Refining a helical minibinder against a Capitella teleta globin

The starting design was a 92-residue minibinder that laid its first two helices against a largely helical surface of a globin from Capitella teleta. Structures and outcomes alike were computed, so every effect on binding described here is a prediction and not a measurement.

Target sequence: MGLTTAQRAAIQNNWATVNSNMQEFADSLFMRYLSANPGDIQFFPKFASAGVGAQLRSNEAFQEQTLTVFKFLGEIVAKLNDLEAAGKMLNERVVTHKPRGITMAQFERLLDLLPRFLQENAGANGPCADAWRVAIANLMPFMRDAFAK

Starting design: ERLSAEELFRRAEALWFRKSRRLRKLAGDANSAIGPRAQRLRRRLRRFLENVFDFESEAREGGSSPRFDARLEALLREKRELRREYREIVRQ

The predicted pose of the binder on its target:
């Protein structure tokens, strides 16, 4: 049930790498996400008019959005010893973010990319990427419940 | 075997993350002889990543593989030049 001690440690150690360069990792994940899902830029009205392209990395609204998501992920990582508490915190954040137009589908698309992205760019090995997948799978039901409310 | 635009983009991302942090540190170091070179290389590496992203976006919008072969080769040459310059700076 949930994460092993080794899996939690792997994720938290990996997050230290992300945390040392958070804006760059956040922007890059979002660029990969928008490259794969260009229509989703419409859900981000503060930068949607800029269009999908390399120029987004210098757009302040884009940088704020990506960093906000990664800071939230960091809060989740800090609570991995208690997945129920992490799920409750994630649930509360989903509820407070609904008025911004983001849907469960957009967030899920981002999380689907995260383990491979970290493996390719942030030093996660195979077991670490697998640990991320387990963590995401455990948290997803809380998110789905929040969006259904 | 020809490299896809999507795969080149992923490789450009990996190259950026492997090298850019080290170059930022070298650019900020008191060693003035290396700092300016490291800064210039970091800007070239960023521009390379941006060019590859736009290349991949153009390929997705309907680009033909033969139409883009020359541009792909130019990007691969730039990648090799960036890696060569990085090795020279790190050896300093």
């Amino acid at each position: 049930m949930g994460l092993t001690t080794a899996q939690r440690a792997a994720i938290q150690n990996n997050w230290a790498t992300v945390n040392s360069n958070m804006q760059e990792f956040a922007d890059s994940l979002f660029m990969r996400y928008l490259s794969a899902n260009p229509g989703d830029i419409q859900f981000f009205p503060k930068f949607a008019s800029a269009g999908v392209g390399a120029q987004l990395r210098s757009n302040e609204a884009f940088q704020e959005q990506t960093l906000t998501v990664f800071k939230f992920l960091g809060e989740i990582v800090a609570k991995l010893n208690d997945l129920e508490a992490a799920g409750k915190m994630l649930n509360e954040r989903v509820v407070t973010h609904k008025p911004r137009g983001i849907t469960m589908a957009q967030f899920e698309r981002l999380l689907d990319l995260l383990p491979r992205f970290l493996q390719e760019n942030a030093g996660a090995n195979g077991p670490c990427a697998d640990a991320w997948r387990v963590a995401i799978a455990n948290l997803m039901p809380f998110m789905r419940d929040a969006f259904a409310k | 075997e020809r490299l896809s635009a999507e795969e080149l983009f992923r490789r450009a991302e990996a190259l950026w993350f492997r090298k850019s942090r080290r170059l930022r540190k070298l650019a900020g170091d008191a060693n003035s002889a290396i700092g300016p070179r490291a800064q210039r290389l970091r800007r070239r590496l960023r521009r390379f990543l941006e060019n590859v992203f736009d290349f991949e976006s153009e390929a997705r919008e309907g680009g033909s593989s033969p139409r883009f072969d020359a541009r792909l080769e130019a990007l691969l040459r730039e990648k090799r030049e960036l890696r060569r310059e990085y090795r020279e700076i790190v050896r300093q």

On binder helix 1, F17 rested among target E24, F25, S28, F117 and N121, while binder F9, R10 and E13 met target R32. On helix 2, binder F53 lay against target M31, S35 and the V52 to A54 stretch, and binder R60 hydrogen bonded to target S35. Each round mutated the baseline, meaning the best design so far, and was compared with it.

Round 1 tested F17I, which ranked lower. The isoleucine on helix 1 still touched target F25, S28, F117 and N121 but no longer reached E24, and the salt bridge from binder R46 to target E24 also disappeared. A side chain that branches close to the backbone may fill this site less well than a phenyl ring. The baseline kept F17.

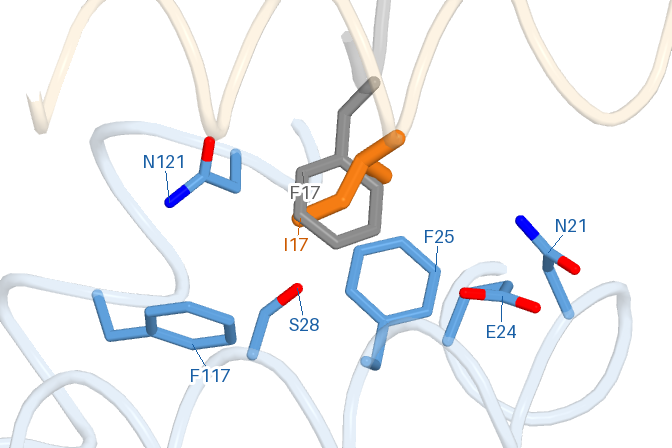
F17I near target E24, F25, S28, F117 and N121, with the old side chain in gray, the new one in orange and target residues in blue. Only one of the repeated predictions is pictured each time, with dashes for its possible hydrogen bonds; only those that persist from model to model count as bonds in the text.

In round 2, F17Y ranked far worse and was discarded. The calculation could not place this binder reliably, so there were no new contacts to compare. Tyrosine adds only a hydroxyl to phenylalanine, which suggests that the site by target F25 and F117 had little room for a polar tip on the ring.

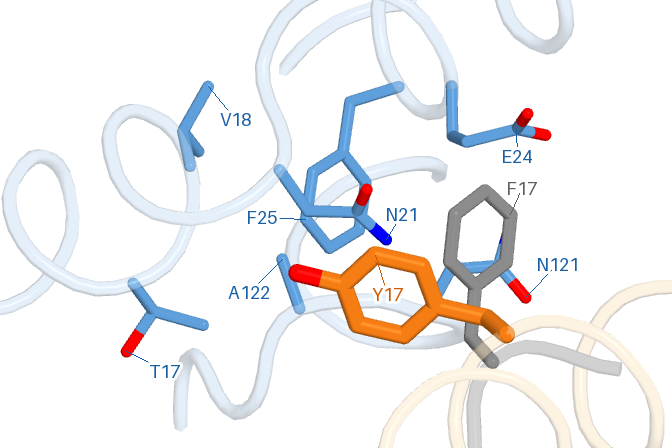
F17Y laid onto the earlier design's pose, near target T17, N21, E24, F25 and N121.

Round 3 combined R21A and K25R, and the ranking was essentially unchanged. Both sit on binder helix 1. Alanine gave up the hydrogen bond from binder R21 to target S20, while position 25 made no lasting contact as either lysine or arginine. The bond to S20 therefore seemed dispensable. Neither mutation was kept.

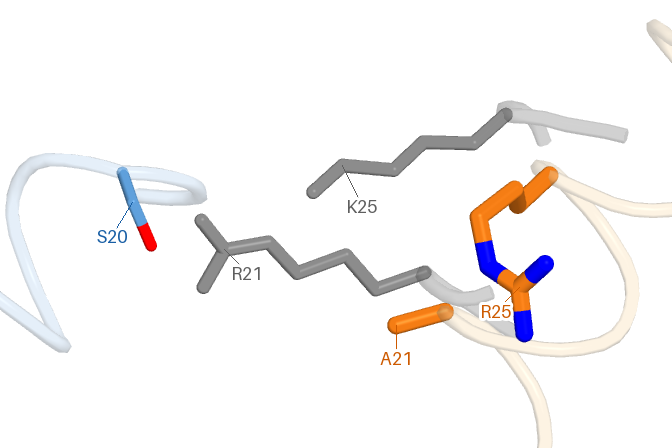
R21A and K25R, shown with target S20.

F17L, in round 4, ranked level with the baseline. Leucine touched the same target residues as phenylalanine, including E24, and binder R42 replaced R46 as the salt-bridge partner of that glutamate. An aromatic ring was evidently not required. Leucine is as nonpolar as isoleucine but branches farther from the backbone, so shape probably explains their different results. With nothing gained, F17 stayed.

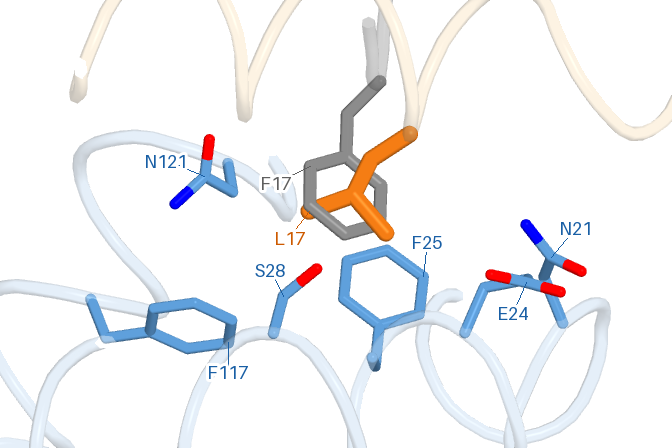
F17L among target N21, E24, F25, S28, F117 and N121.

Round 5 introduced F48L, with no appreciable change in rank. This position on binder helix 2 had no persistent contact with the globin before or after, consistent with the neutral result. The baseline was retained.

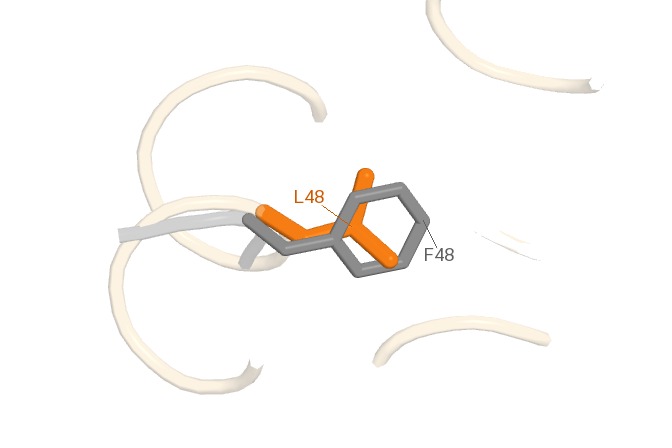
F48L, with no target residue close enough to be drawn.

Round 6 brought together E13W, F17V and E50I, and the calculation strongly disfavored the set. No dependable pose emerged. In the baseline, binder E13 had formed a salt bridge with target R32, F17 had occupied the site by target F25, and E50 had touched target A54. The mutations removed negative charges from a surface facing arginines and put a short, branched residue at 17. Any of these could have contributed, and all were dropped.

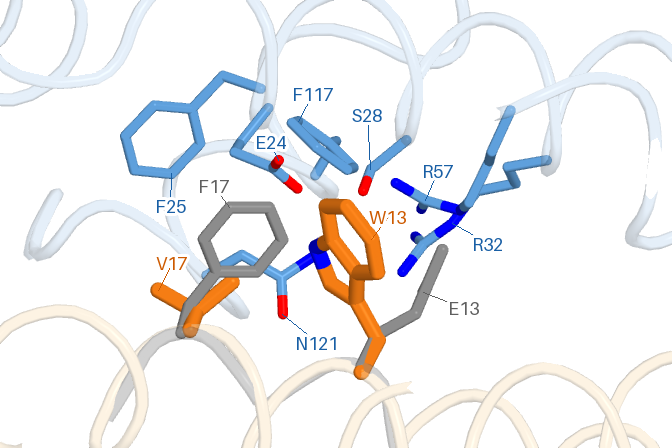
F17V and E13W laid onto the earlier design's pose, near target E24, F25, S28, R32, F117 and N121.

In round 7, the pair R18N and E50D ranked higher and became the new baseline. On binder helix 2, aspartate kept the glutamate's contact with target A54 and added a salt bridge to target R57, perhaps because the shorter side chain positioned its charge better. Position 18 on helix 1 had no regular target partner in either form. Elsewhere, binder R10 came against target R116, while binder W16 loosened from target E24 and binder F17 from target F117. The salt bridge is a plausible source of the gain, but the mutations were not tested separately.

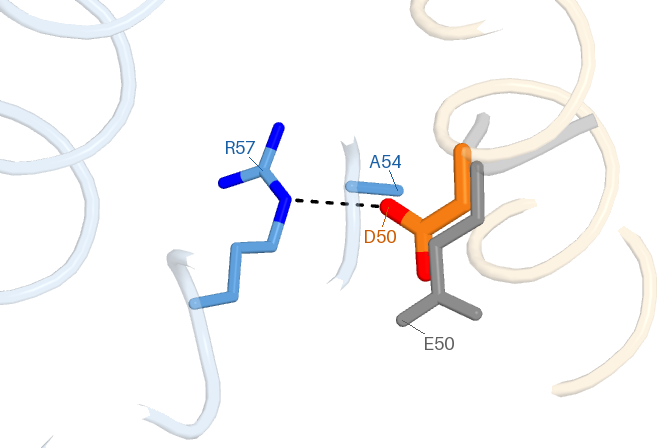
E50D beside target A54 and R57.

The round 8 combination of F17W, S57W and R60N ranked much lower, and the binder could not be docked with confidence. Binder S57 on helix 2 had only brushed target S35 and V52, whereas R60 had hydrogen bonded to S35 and lain against A36. Tryptophan may have crowded the site of binder F17 or S57, or asparagine may have been too short to replace arginine. The cause could not be separated out, and the baseline stood.

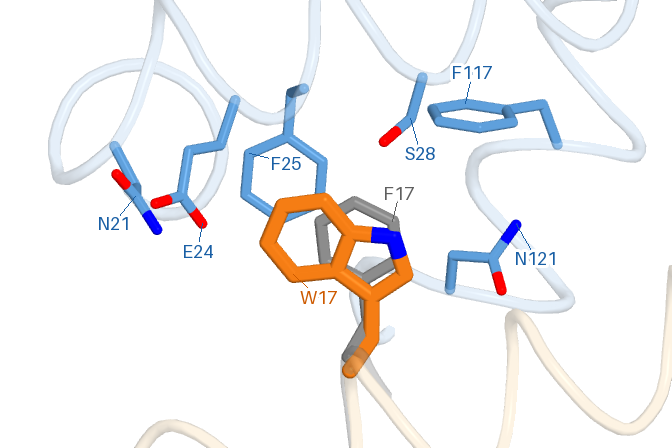
F17W with target N21, E24, F25, S28, F117 and N121.

Round 9 tested D54Y alone, and it ranked far worse. The tyrosine on binder helix 2 preserved the aspartate's contact and backbone hydrogen bond with target A54, and it added a contact with target G53 and a hydrogen bond to target Q55. Binder F53, however, lost touch with target A54. These contacts do not readily explain so large a fall, though added bulk or the lost negative charge may have mattered. D54 was retained.

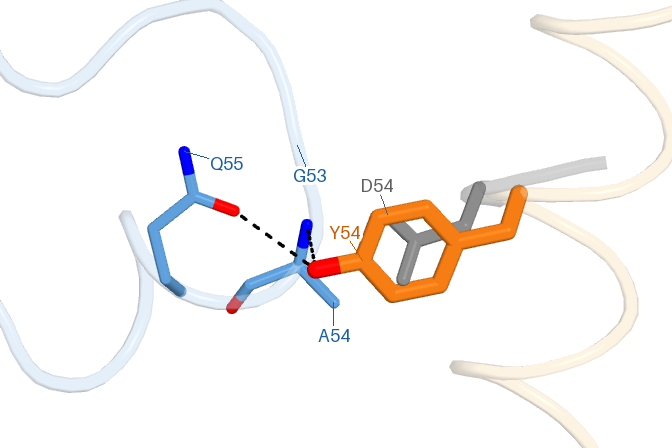
D54Y beside target G53, A54 and Q55.

With L45F, round 10 left the ranking about where it was. Neither side chain at this helix 2 position engaged the globin consistently, so the ring offered nothing evident to the interface. It was not adopted.

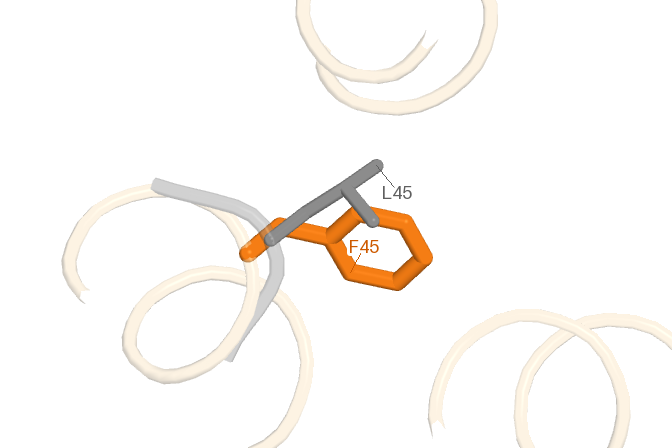
L45F, with no target residue near enough to appear.

In round 11, D50G was disfavored by the calculation. Glycine abolished the salt bridge to target R57 and only grazed target A54, and binder F53 also lost its contact with A54. This supported a useful role for the aspartate, although glycine also tends to destabilize helices. D50 remained in the baseline.

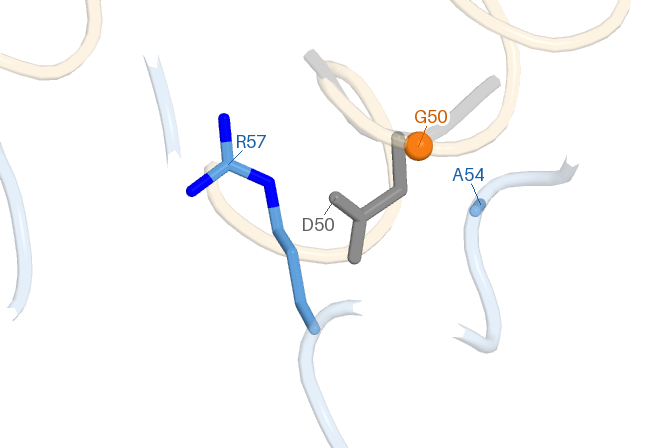
D50G near target A54 and R57.

Round 12 paired F9Q with E13Y and ranked far lower, yielding no trustworthy pose. Both helix 1 residues had engaged target R32, the phenylalanine by lying against it and the glutamate through a salt bridge. Losing both interactions may have unseated this end of the helix. As in round 6, an aromatic residue at binder position 13 accompanied a large drop, but neither round isolated it. The pair was rejected.

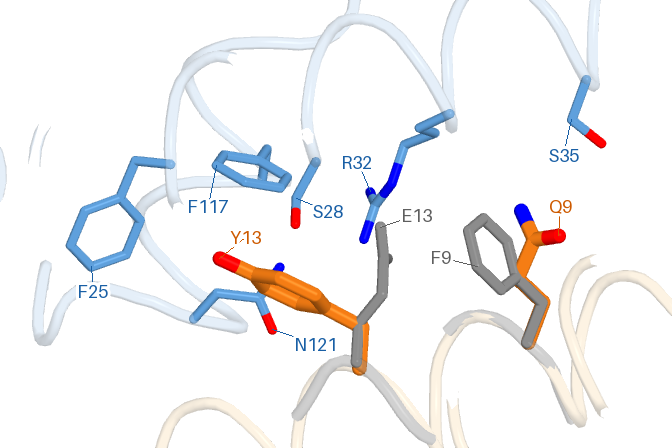
E13Y and F9Q laid onto the earlier design's pose, near target F25, S28, R32, S35, F117 and N121.

Round 13 combined W16Y, F53Y and A59Q, which ranked better and were all carried forward. On binder helix 1, W16 had by then only skimmed target E24, whereas tyrosine lay against it and formed a hydrogen bond. On helix 2, Y53 kept contact with target M31 and A54, exchanged S35, V52 and G53 for R57, and hydrogen bonded to target S28. Binder position 59 stayed clear of the target. Binder F9 also gained contacts with target M31 and S35, and binder N18 bonded to the backbone of target E120. Each new hydroxyl found a partner, which may explain the gain, but no single mutation can be credited.

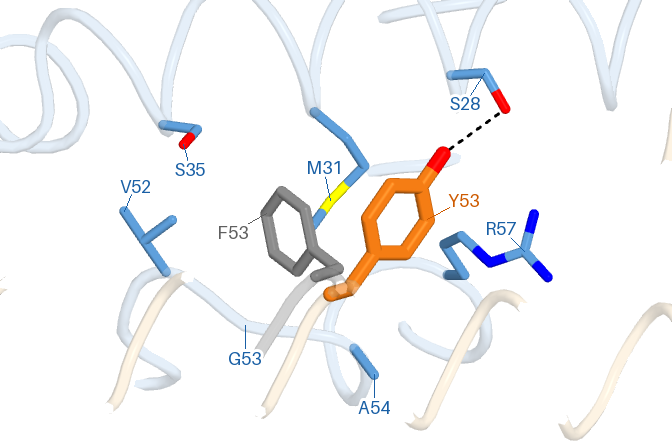
F53Y among target S28, M31, S35, V52, G53, A54 and R57.

In round 14, R60Q together with R80A ranked worse. Glutamine at binder position 60 formed a hydrogen bond to the backbone of target S35 but lost the close contact that the longer arginine had made with that residue. Position 80, on helix 3, had no stable target contact either way. The change at 60 is the more obvious suspect, although an indirect effect of R80A cannot be excluded. Both arginines were kept.

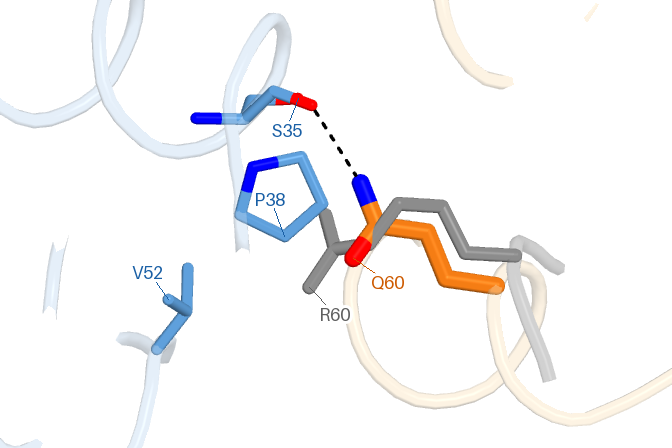
R60Q near target S35, P38 and V52.

Round 15 introduced S57L, which the calculation favored, and it joined the baseline. Serine on binder helix 2 had scarcely reached target V52, while leucine settled against both V52 and S35. A medium-sized nonpolar side chain probably filled space that serine had left open. Elsewhere, binder E13 gained a hydrogen bond to target N121 and binder R42 a salt bridge to target E24, while binder F9 withdrew from target M31 and S35.

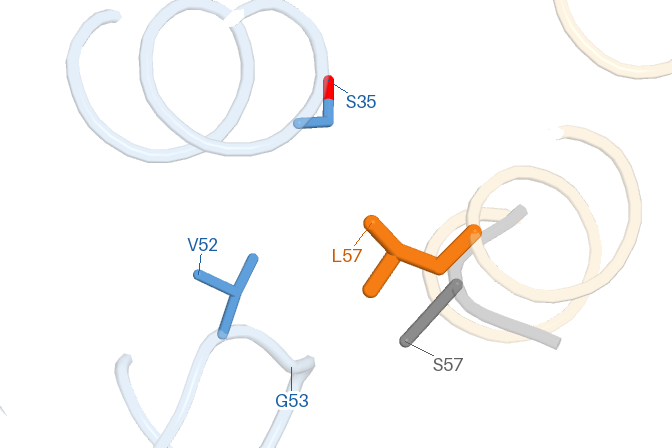
S57L beside target S35, V52 and G53.

This design was the best overall. It carried W16Y, R18N, E50D, F53Y, S57L and A59Q, ranked far higher than the start, and had a confidently predicted interface. In its model, binder Y53 hydrogen bonded to the backbone of target M31 instead of to S28, so the exact partner of that hydroxyl is uncertain.

Final design: ERLSAEELFRRAEALYFNKSRRLRKLAGDANSAIGPRAQRLRRRLRRFLDNVYDFELEQREGGSSPRFDARLEALLREKRELRREYREIVRQ

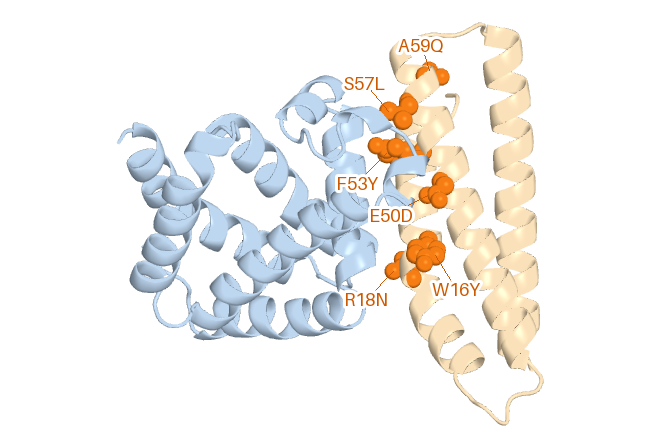
The whole final complex, with the target in pale blue, the binder in pale orange and side chains that differ from the start as orange spheres.

For this globin, the predictions favor a nonpolar side chain of the right shape at binder position 17, against target E24, F25, S28 and N121. Phenylalanine and leucine served about equally, isoleucine less well and tyrosine very poorly. They also favor leucine at binder position 57, against target S35 and V52. Tyrosines at binder positions 16 and 53, facing target E24 and M31 respectively, were favored as part of a group.

Around these contacts, the preferred models matched charges, with binder E13 facing target R32, binder D50 facing target R57, and binder R42 and R46 facing target E24. They also kept binder F9 against target R32, binder D54 at the backbone of target A54, and binder R60 at target S35. The calculations argue against glycine at binder position 50, tyrosine at 54 and replacing F9 and E13 together, and the substitutions tried away from the interface at binder positions 45 and 48 offered no predicted gain.